Target, an HNH endonuclease from Desulfovibrio (possibly one domain of it): MTIDDLTIGMEINNDTLCEIFGCSSQGGMRRSKRTNTLVLVSNRVVSTYSDDWDGDTLLYTGMGQKGDQSLTFAQNKTLAESNSNGVTVHLFEVHQRKVYTYCGVVKLVKEPYPSVQEDATGEKRKVYIFPVRPIAS

Starting binder, a nanobody: ELQLVESGGGLVQAGGSLTVSCAASGFTVRYGDMGWSRQAPGKERELVAYIIFAGVAYYEDTVKGRFTISRDNAKNTLYLQMNSLKPEDTAMYYCARISLRPGGKTYWGQGTQVTVSG

The predicted pose of the binder on its target:
């Protein structure tokens, strides 16, 4: 199964996702140089204060579990530069444990912006919000 | 201005079927999580079904197999088809644009009454 076999609404497990994209099995942002992609995982089961839809745009929270996040760190940089770095960004949502629902290709439509959220210990810190929009069809 | 307007409620006999509709304006039903909640007299409002961006539907256990949520993106309308209705399904049914995160804002319609006699 390859990326071209994915259709919006298709449900796959984590191992299948990783095999298709050639990416890490963990994390919300998963880079693959083999497929030249970035996978965003929006987990609605275990995360209670991350991503949300605002109209046609998903407000995706950047990576970094502790302390202030940075736009130049790891895949935050990849996503922030995704309109110019040639990397195709794919979205999955998790609404049931271990089930990854394919949502298609997305594009960053506005500059990432800072926001304040609590980490797992209740400490407030700066996060970055990445406004991404699904590409039609 | 975001508006959700429900219609199609009414009186139906136990075992019967009914479809309620929700016309949306000010946003597109395709994007985000759209759903139906219900509130029976003296009870808390409960989420009974929702549909996500990708078109996958989720159901509360007590309605699973009997209710079907769907949307018509061309008409910007959300539906709930209710089959095999029971007296305990009697409630005010509310259309919602849902936030599943804490602090997220959920937008509600005015509701449409469904009464199952029987």

The site on the target combines strand residues, including G9, D52, W53, E93, T101, C103 and P134, with loop residues such as R44, Y49, G55, D56, H95 and Q96. Numbering runs sequentially along each chain and follows no antibody scheme. Nothing here has been assayed: all structures and effects on binding are computed predictions.

Every mutation is in the binder. Each mutant is made from, and compared with, the reference, meaning the best design so far, and only a mutation that improves on it is kept.

Should L100->F, in CDR3, be considered a downgrade from the starting design? No, it is a predicted upgrade, and this mutant becomes the reference. Leucine and phenylalanine both only graze target R44, so the contacts do not explain the gain.

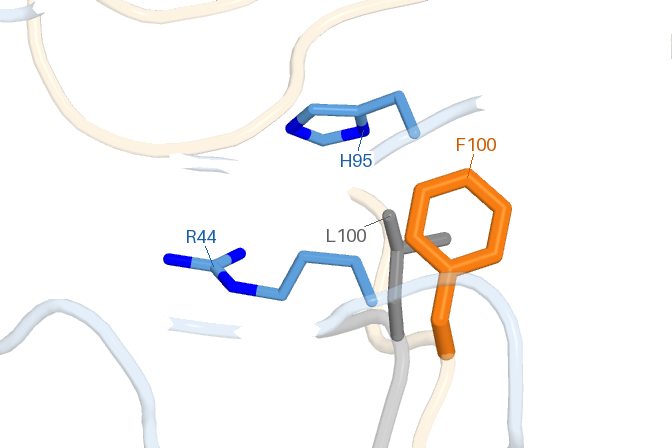
L100->F near target R44 and H95, with the old side chain in gray, the new one in orange and target residues in blue. In every panel, a dashed line is a polar contact in that particular model; the discussion ignores those that don't recur across predictions.

Does the Y50->A mutant, altered in CDR2, still hold onto the target as well as the reference? No, it is predicted to hold on far less well. Binder Y50 only brushes target H95, yet with alanine the complex cannot be modelled reliably. The ring may support neighboring binder side chains, a role its slight target contact would not reveal.

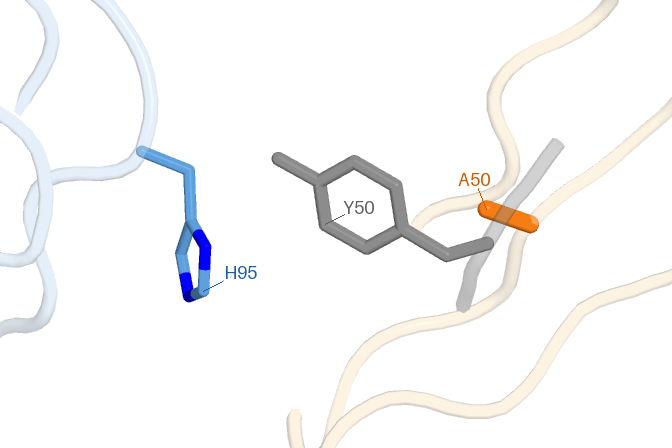
Y50->A beside target H95.

Does Y31->W, in CDR1, damage binding? It does; predicted binding suffers. The tyrosine rests against target W53, G55, D56 and P134. Tryptophan keeps all but W53, suggesting that the larger ring fits this patch less neatly. Elsewhere, binder Y50 gains packing and a hydrogen bond with target H95, but binder R101 loses its salt bridge to target D52.

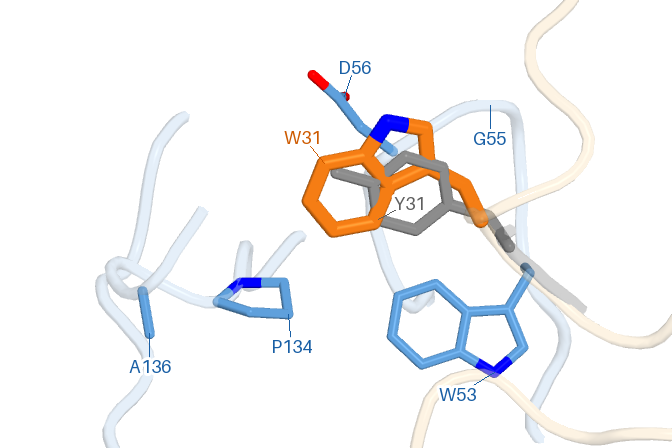
Y31->W with target W53, G55, D56 and P134.

Is A54->Y, in CDR2, a step down from the reference? Yes, a large one by prediction. The alanine lies in light contact with target I8, G9, T101, Y102 and C103, whereas the mutant has no dependable placement. With so much target surface close by, there is probably too little room for a tyrosine ring.

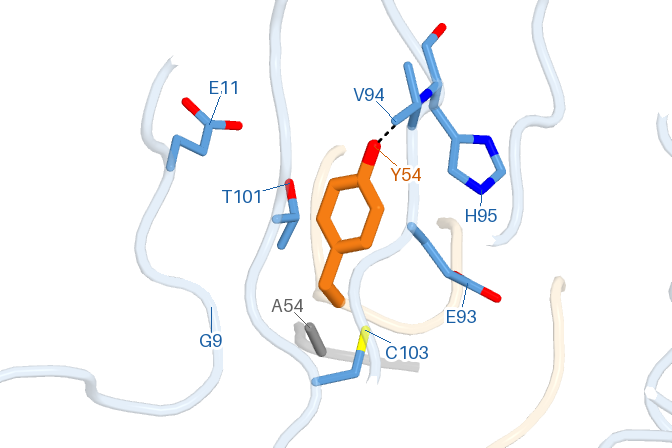
A54->Y among target residues including G9, E11, T101 and C103.

With F53->D in CDR2, does the nanobody keep its grip? No, its modelled grip is much weaker. Binder F53 nestles against target W53, C103 and P134, a largely nonpolar patch. Aspartate gives no convincing bound arrangement, plausibly because it removes the ring and brings a charge that is costly to bury.

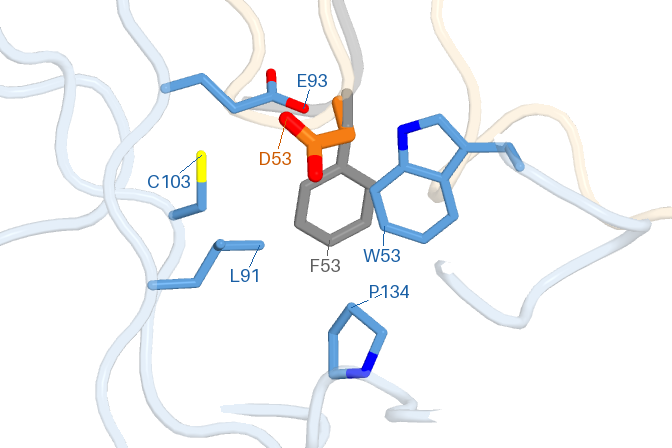
F53->D with target W53, L91, E93, C103 and P134.

Does Y31->R harm binding to the target? It does; computed binding falls sharply. The ring that lies on target W53, G55, D56 and P134 is gone, and the binder can no longer be positioned with confidence. Arginine might in principle pair with target D56, but charge appears to be no substitute for aromatic packing here.

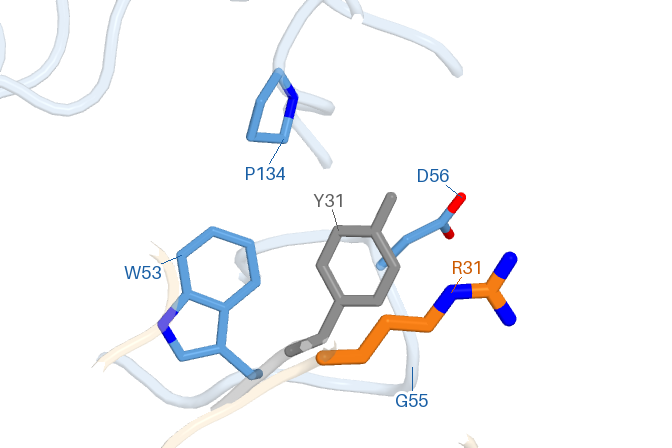
Y31->R with target W53, G55, D56 and P134.

Should G32->F, in CDR1, count as a downgrade? Yes, a severe predicted downgrade. The glycine just reaches target W53, and no reliable complex emerges with phenylalanine. A bulky side chain may crowd the interface or distort the loop that presents binder Y31.

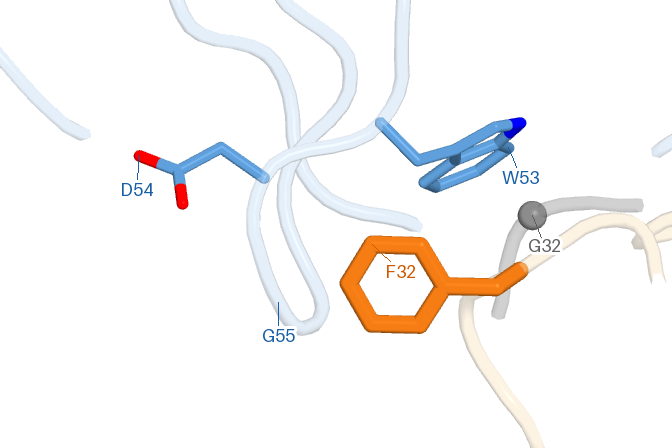
G32->F, laid onto the reference's pose, near target W53, D54 and G55.

Does the G32->S mutant, with a much smaller side chain, hold on as well as the reference? No, it is expected to hold on far less well. Glycine's light touch on target W53 again gives way to an uncertain placement. Bulk alone is therefore an unlikely explanation: the loop may need a backbone shape that glycine adopts most easily, or have no space for any side chain.

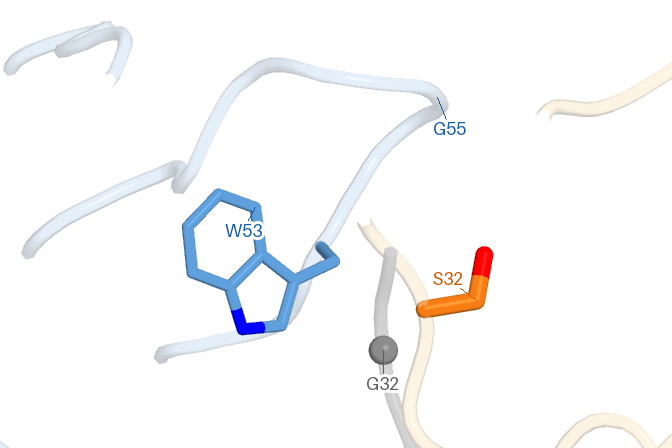
G32->S near target W53 and G55.

Is binding impaired by Y31->K? It is; predicted binding suffers badly. Lysine keeps the packing on target D56 but gives up W53, G55 and P134. New packing appears elsewhere (binder Y50 on target H95, binder A54 on target C103, binder F100 on target R44) without making up the difference. A slender, flexible chain seems unable to cover the surface that the ring does.

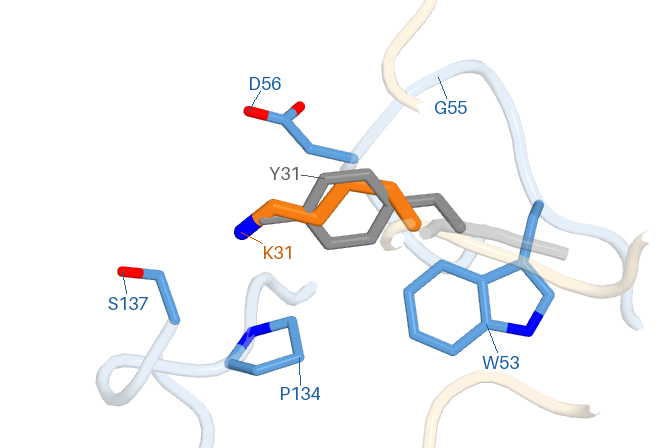
Y31->K with target W53, G55, D56 and P134.

Does Y50->V rank below the reference? Yes, it is a computed downgrade. Tyrosine's marginal contact with target H95 is replaced by no lasting contact with the target. The loss is milder than with alanine, which would fit valine filling some of the space the ring leaves empty.

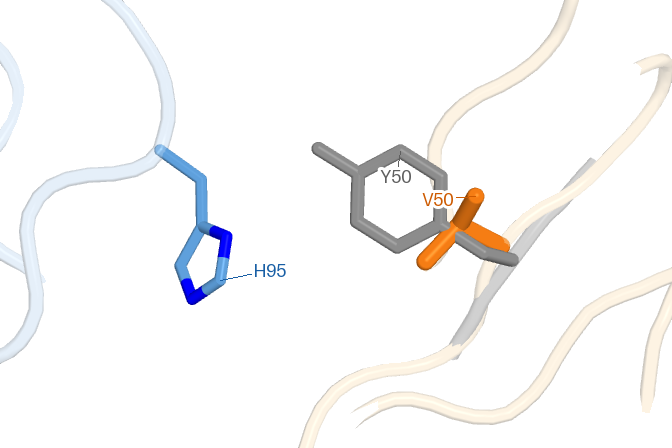
Y50->V beside target H95.

Does the F53->G mutant hold the target as firmly as the reference? No, its predicted hold is far weaker. Glycine leaves no side chain to meet target W53, C103 and P134, and no trustworthy bound structure results. Since this mutation adds no charge, losing the ring appears damaging in itself, although a more flexible loop could contribute.

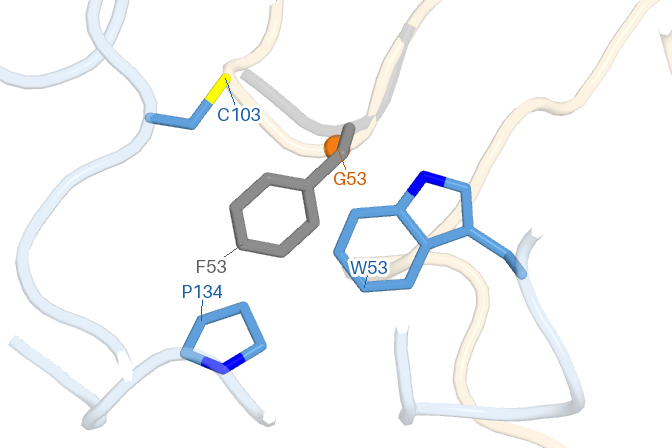
F53->G with target W53, C103 and P134.

Does Y58->S, in CDR2, hurt binding? It does; modelled binding drops steeply. The tyrosine lies against target H95 and Q96, while serine makes no persistent target contact, presumably being too short. Binder V56 picks up packing on target H95, but binder Y31 loses its packing on target G55.

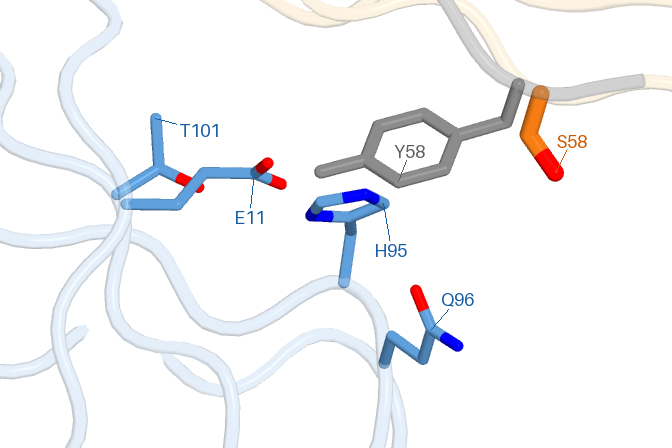
Y58->S with target E11, H95, Q96 and T101.

Is F53->Q a downgrade from the reference? Yes, a major one in the prediction. Phenylalanine's packing on target W53, C103 and P134 gives way to a complex too uncertain to read. Glutamine is uncharged and fairly long, so this patch seems to call for a broad nonpolar surface that an amide cannot supply.

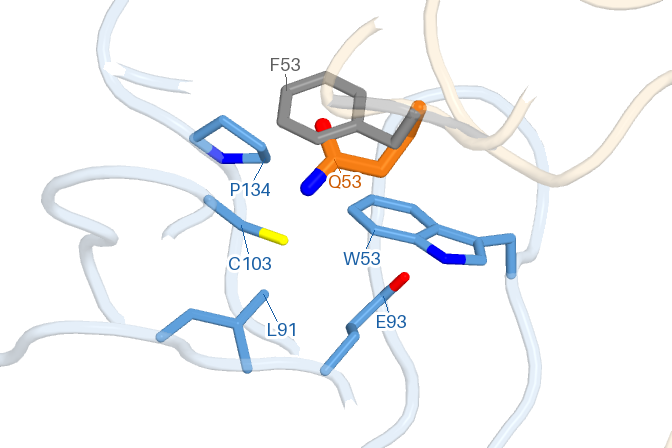
F53->Q with target W53, L91, E93, C103 and P134.

Can the G32->Y mutant hold on as well as the reference? No, its computed hold is much poorer. Where glycine skims target W53, tyrosine leaves the binder with no well-defined position. Phenylalanine, serine and tyrosine all fare alike, supporting the idea that the loop depends on glycine's flexibility or minimal size.

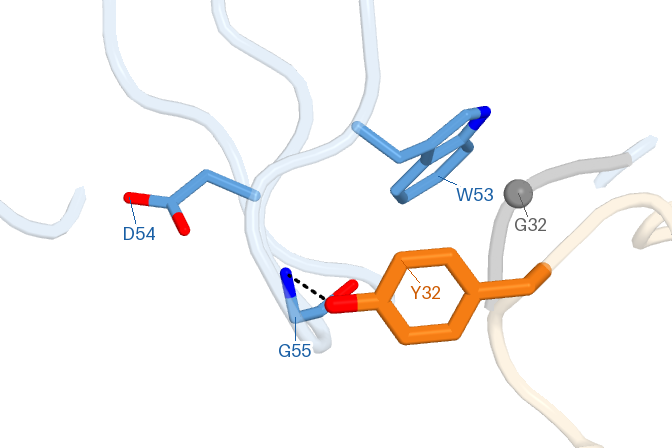
G32->Y near target W53, D54 and G55.

Does D33->Y, in CDR1, damage binding? It doesn't; predicted binding improves greatly, and this mutant, which also carries F100, becomes the reference. The aspartate forms a salt bridge with target R44 but sits near the like charge of target E93. Tyrosine gives up that bridge, hydrogen bonds to target Y49, W53 and E93, and packs against W53, E93 and H95. Nearby, binder Y50 gains a hydrogen bond and packing with target H95, and binder I52 settles against target E93. The gain probably combines relief of charge repulsion with a ring that fills space and offers a hydroxyl to polar partners.

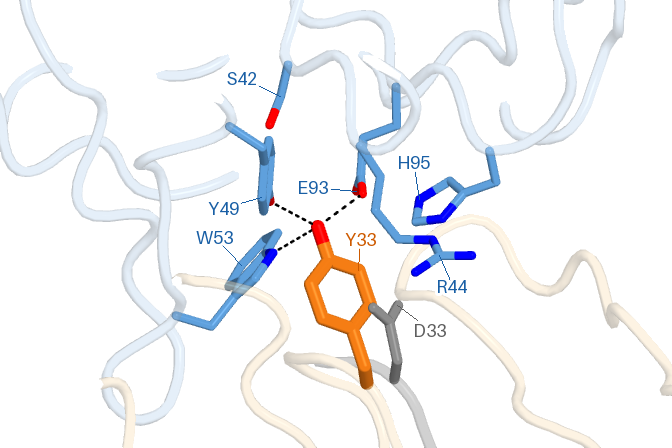
D33->Y with target R44, Y49, W53, E93 and H95.

Should G104->Y, in CDR3, be seen as a step back from this new reference? Yes, it is predicted to be one. Both residues make only glancing contact with target D52, but the surroundings change. The salt bridge to target D52 passes from binder R101 to binder R97, and target Y49 loses its hydrogen bond with binder Y33 and its packing with binder F100. The cost thus looks indirect, perhaps arising from a shift in CDR3.

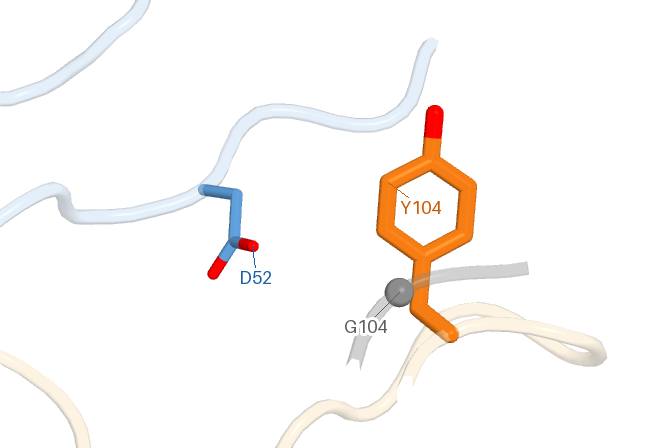
G104->Y beside target D52.

With Y33->K, does the nanobody hold on as well as before? No, it is predicted to hold on far less well. Lysine keeps none of tyrosine's interactions with target Y49, W53, E93 and H95, and finds no stable partner despite the opposite charge on E93. Binder Y50 also loses its hold on target H95, as does binder I52 on target E93. This suggests that tyrosine's advantage over aspartate goes well beyond removing a negative charge.

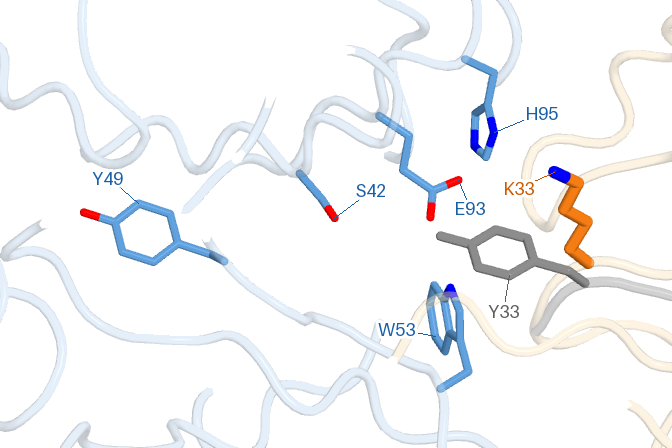
Y33->K with target S42, Y49, W53, E93 and H95.

Does Y31->N weaken binding? It does; expected binding suffers greatly. In the current reference, the tyrosine leans on target W53 and D56, whereas asparagine meets G55 and D56 but misses W53. Hydrogen bonds from binder Y33 to target Y49 and from binder R97 to the backbone of target W53 also disappear. The ring at position 31 may therefore help seat the neighboring interface.

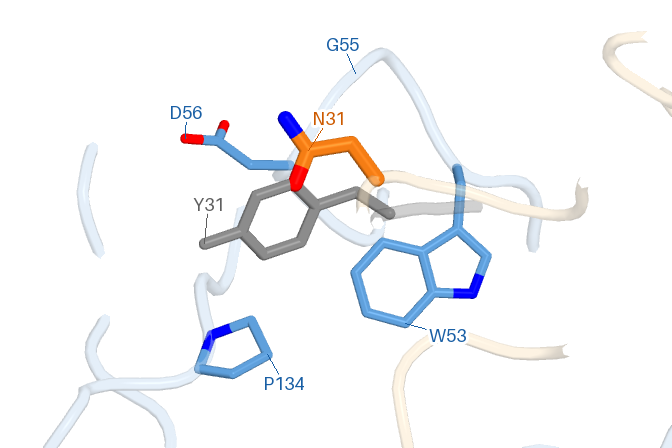
Y31->N with target W53, G55, D56 and P134.

The best design overall is D33->Y/L100->F, which has a confidently modelled interface and is predicted to bind far better than the start: ELQLVESGGGLVQAGGSLTVSCAASGFTVRYGYMGWSRQAPGKERELVAYIIFAGVAYYEDTVKGRFTISRDNAKNTLYLQMNSLKPEDTAMYYCARISFRPGGKTYWGQGTQVTVSG

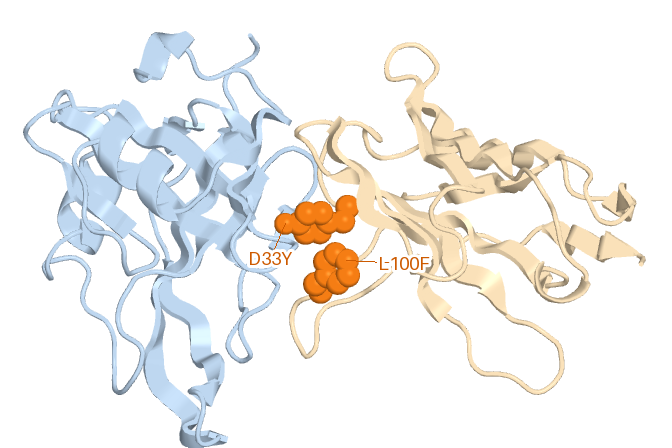
The whole final complex, with the target in pale blue, the binder in pale orange and the side chains from D33->Y/L100->F as orange spheres.

For this target, the predictions favor a binder that sets aromatic rings around target W53 and H95. In CDR1, that means tyrosine at 31 to cover target W53 and D56, and tyrosine at 33 to combine packing with hydrogen bonds to target Y49, W53 and E93. In CDR2, it means phenylalanine at 53 on the nonpolar patch of target W53, C103 and P134, with tyrosines at 50 and 58 against target H95. In CDR3, phenylalanine is preferred to leucine at 100, and in the final complex it lies on target R44 and Y49. Binder R97, S99 and R101 add polar links to target D52 and the W53 backbone, though no mutant tests them directly.

The predictions disfavor trading these rings for small, charged or amide side chains, even where an opposite charge lies nearby, and tryptophan does not match tyrosine at 31. They also favor leaving binder G32, A54 and G104 small: a position that hardly contacts the target is not necessarily free to change.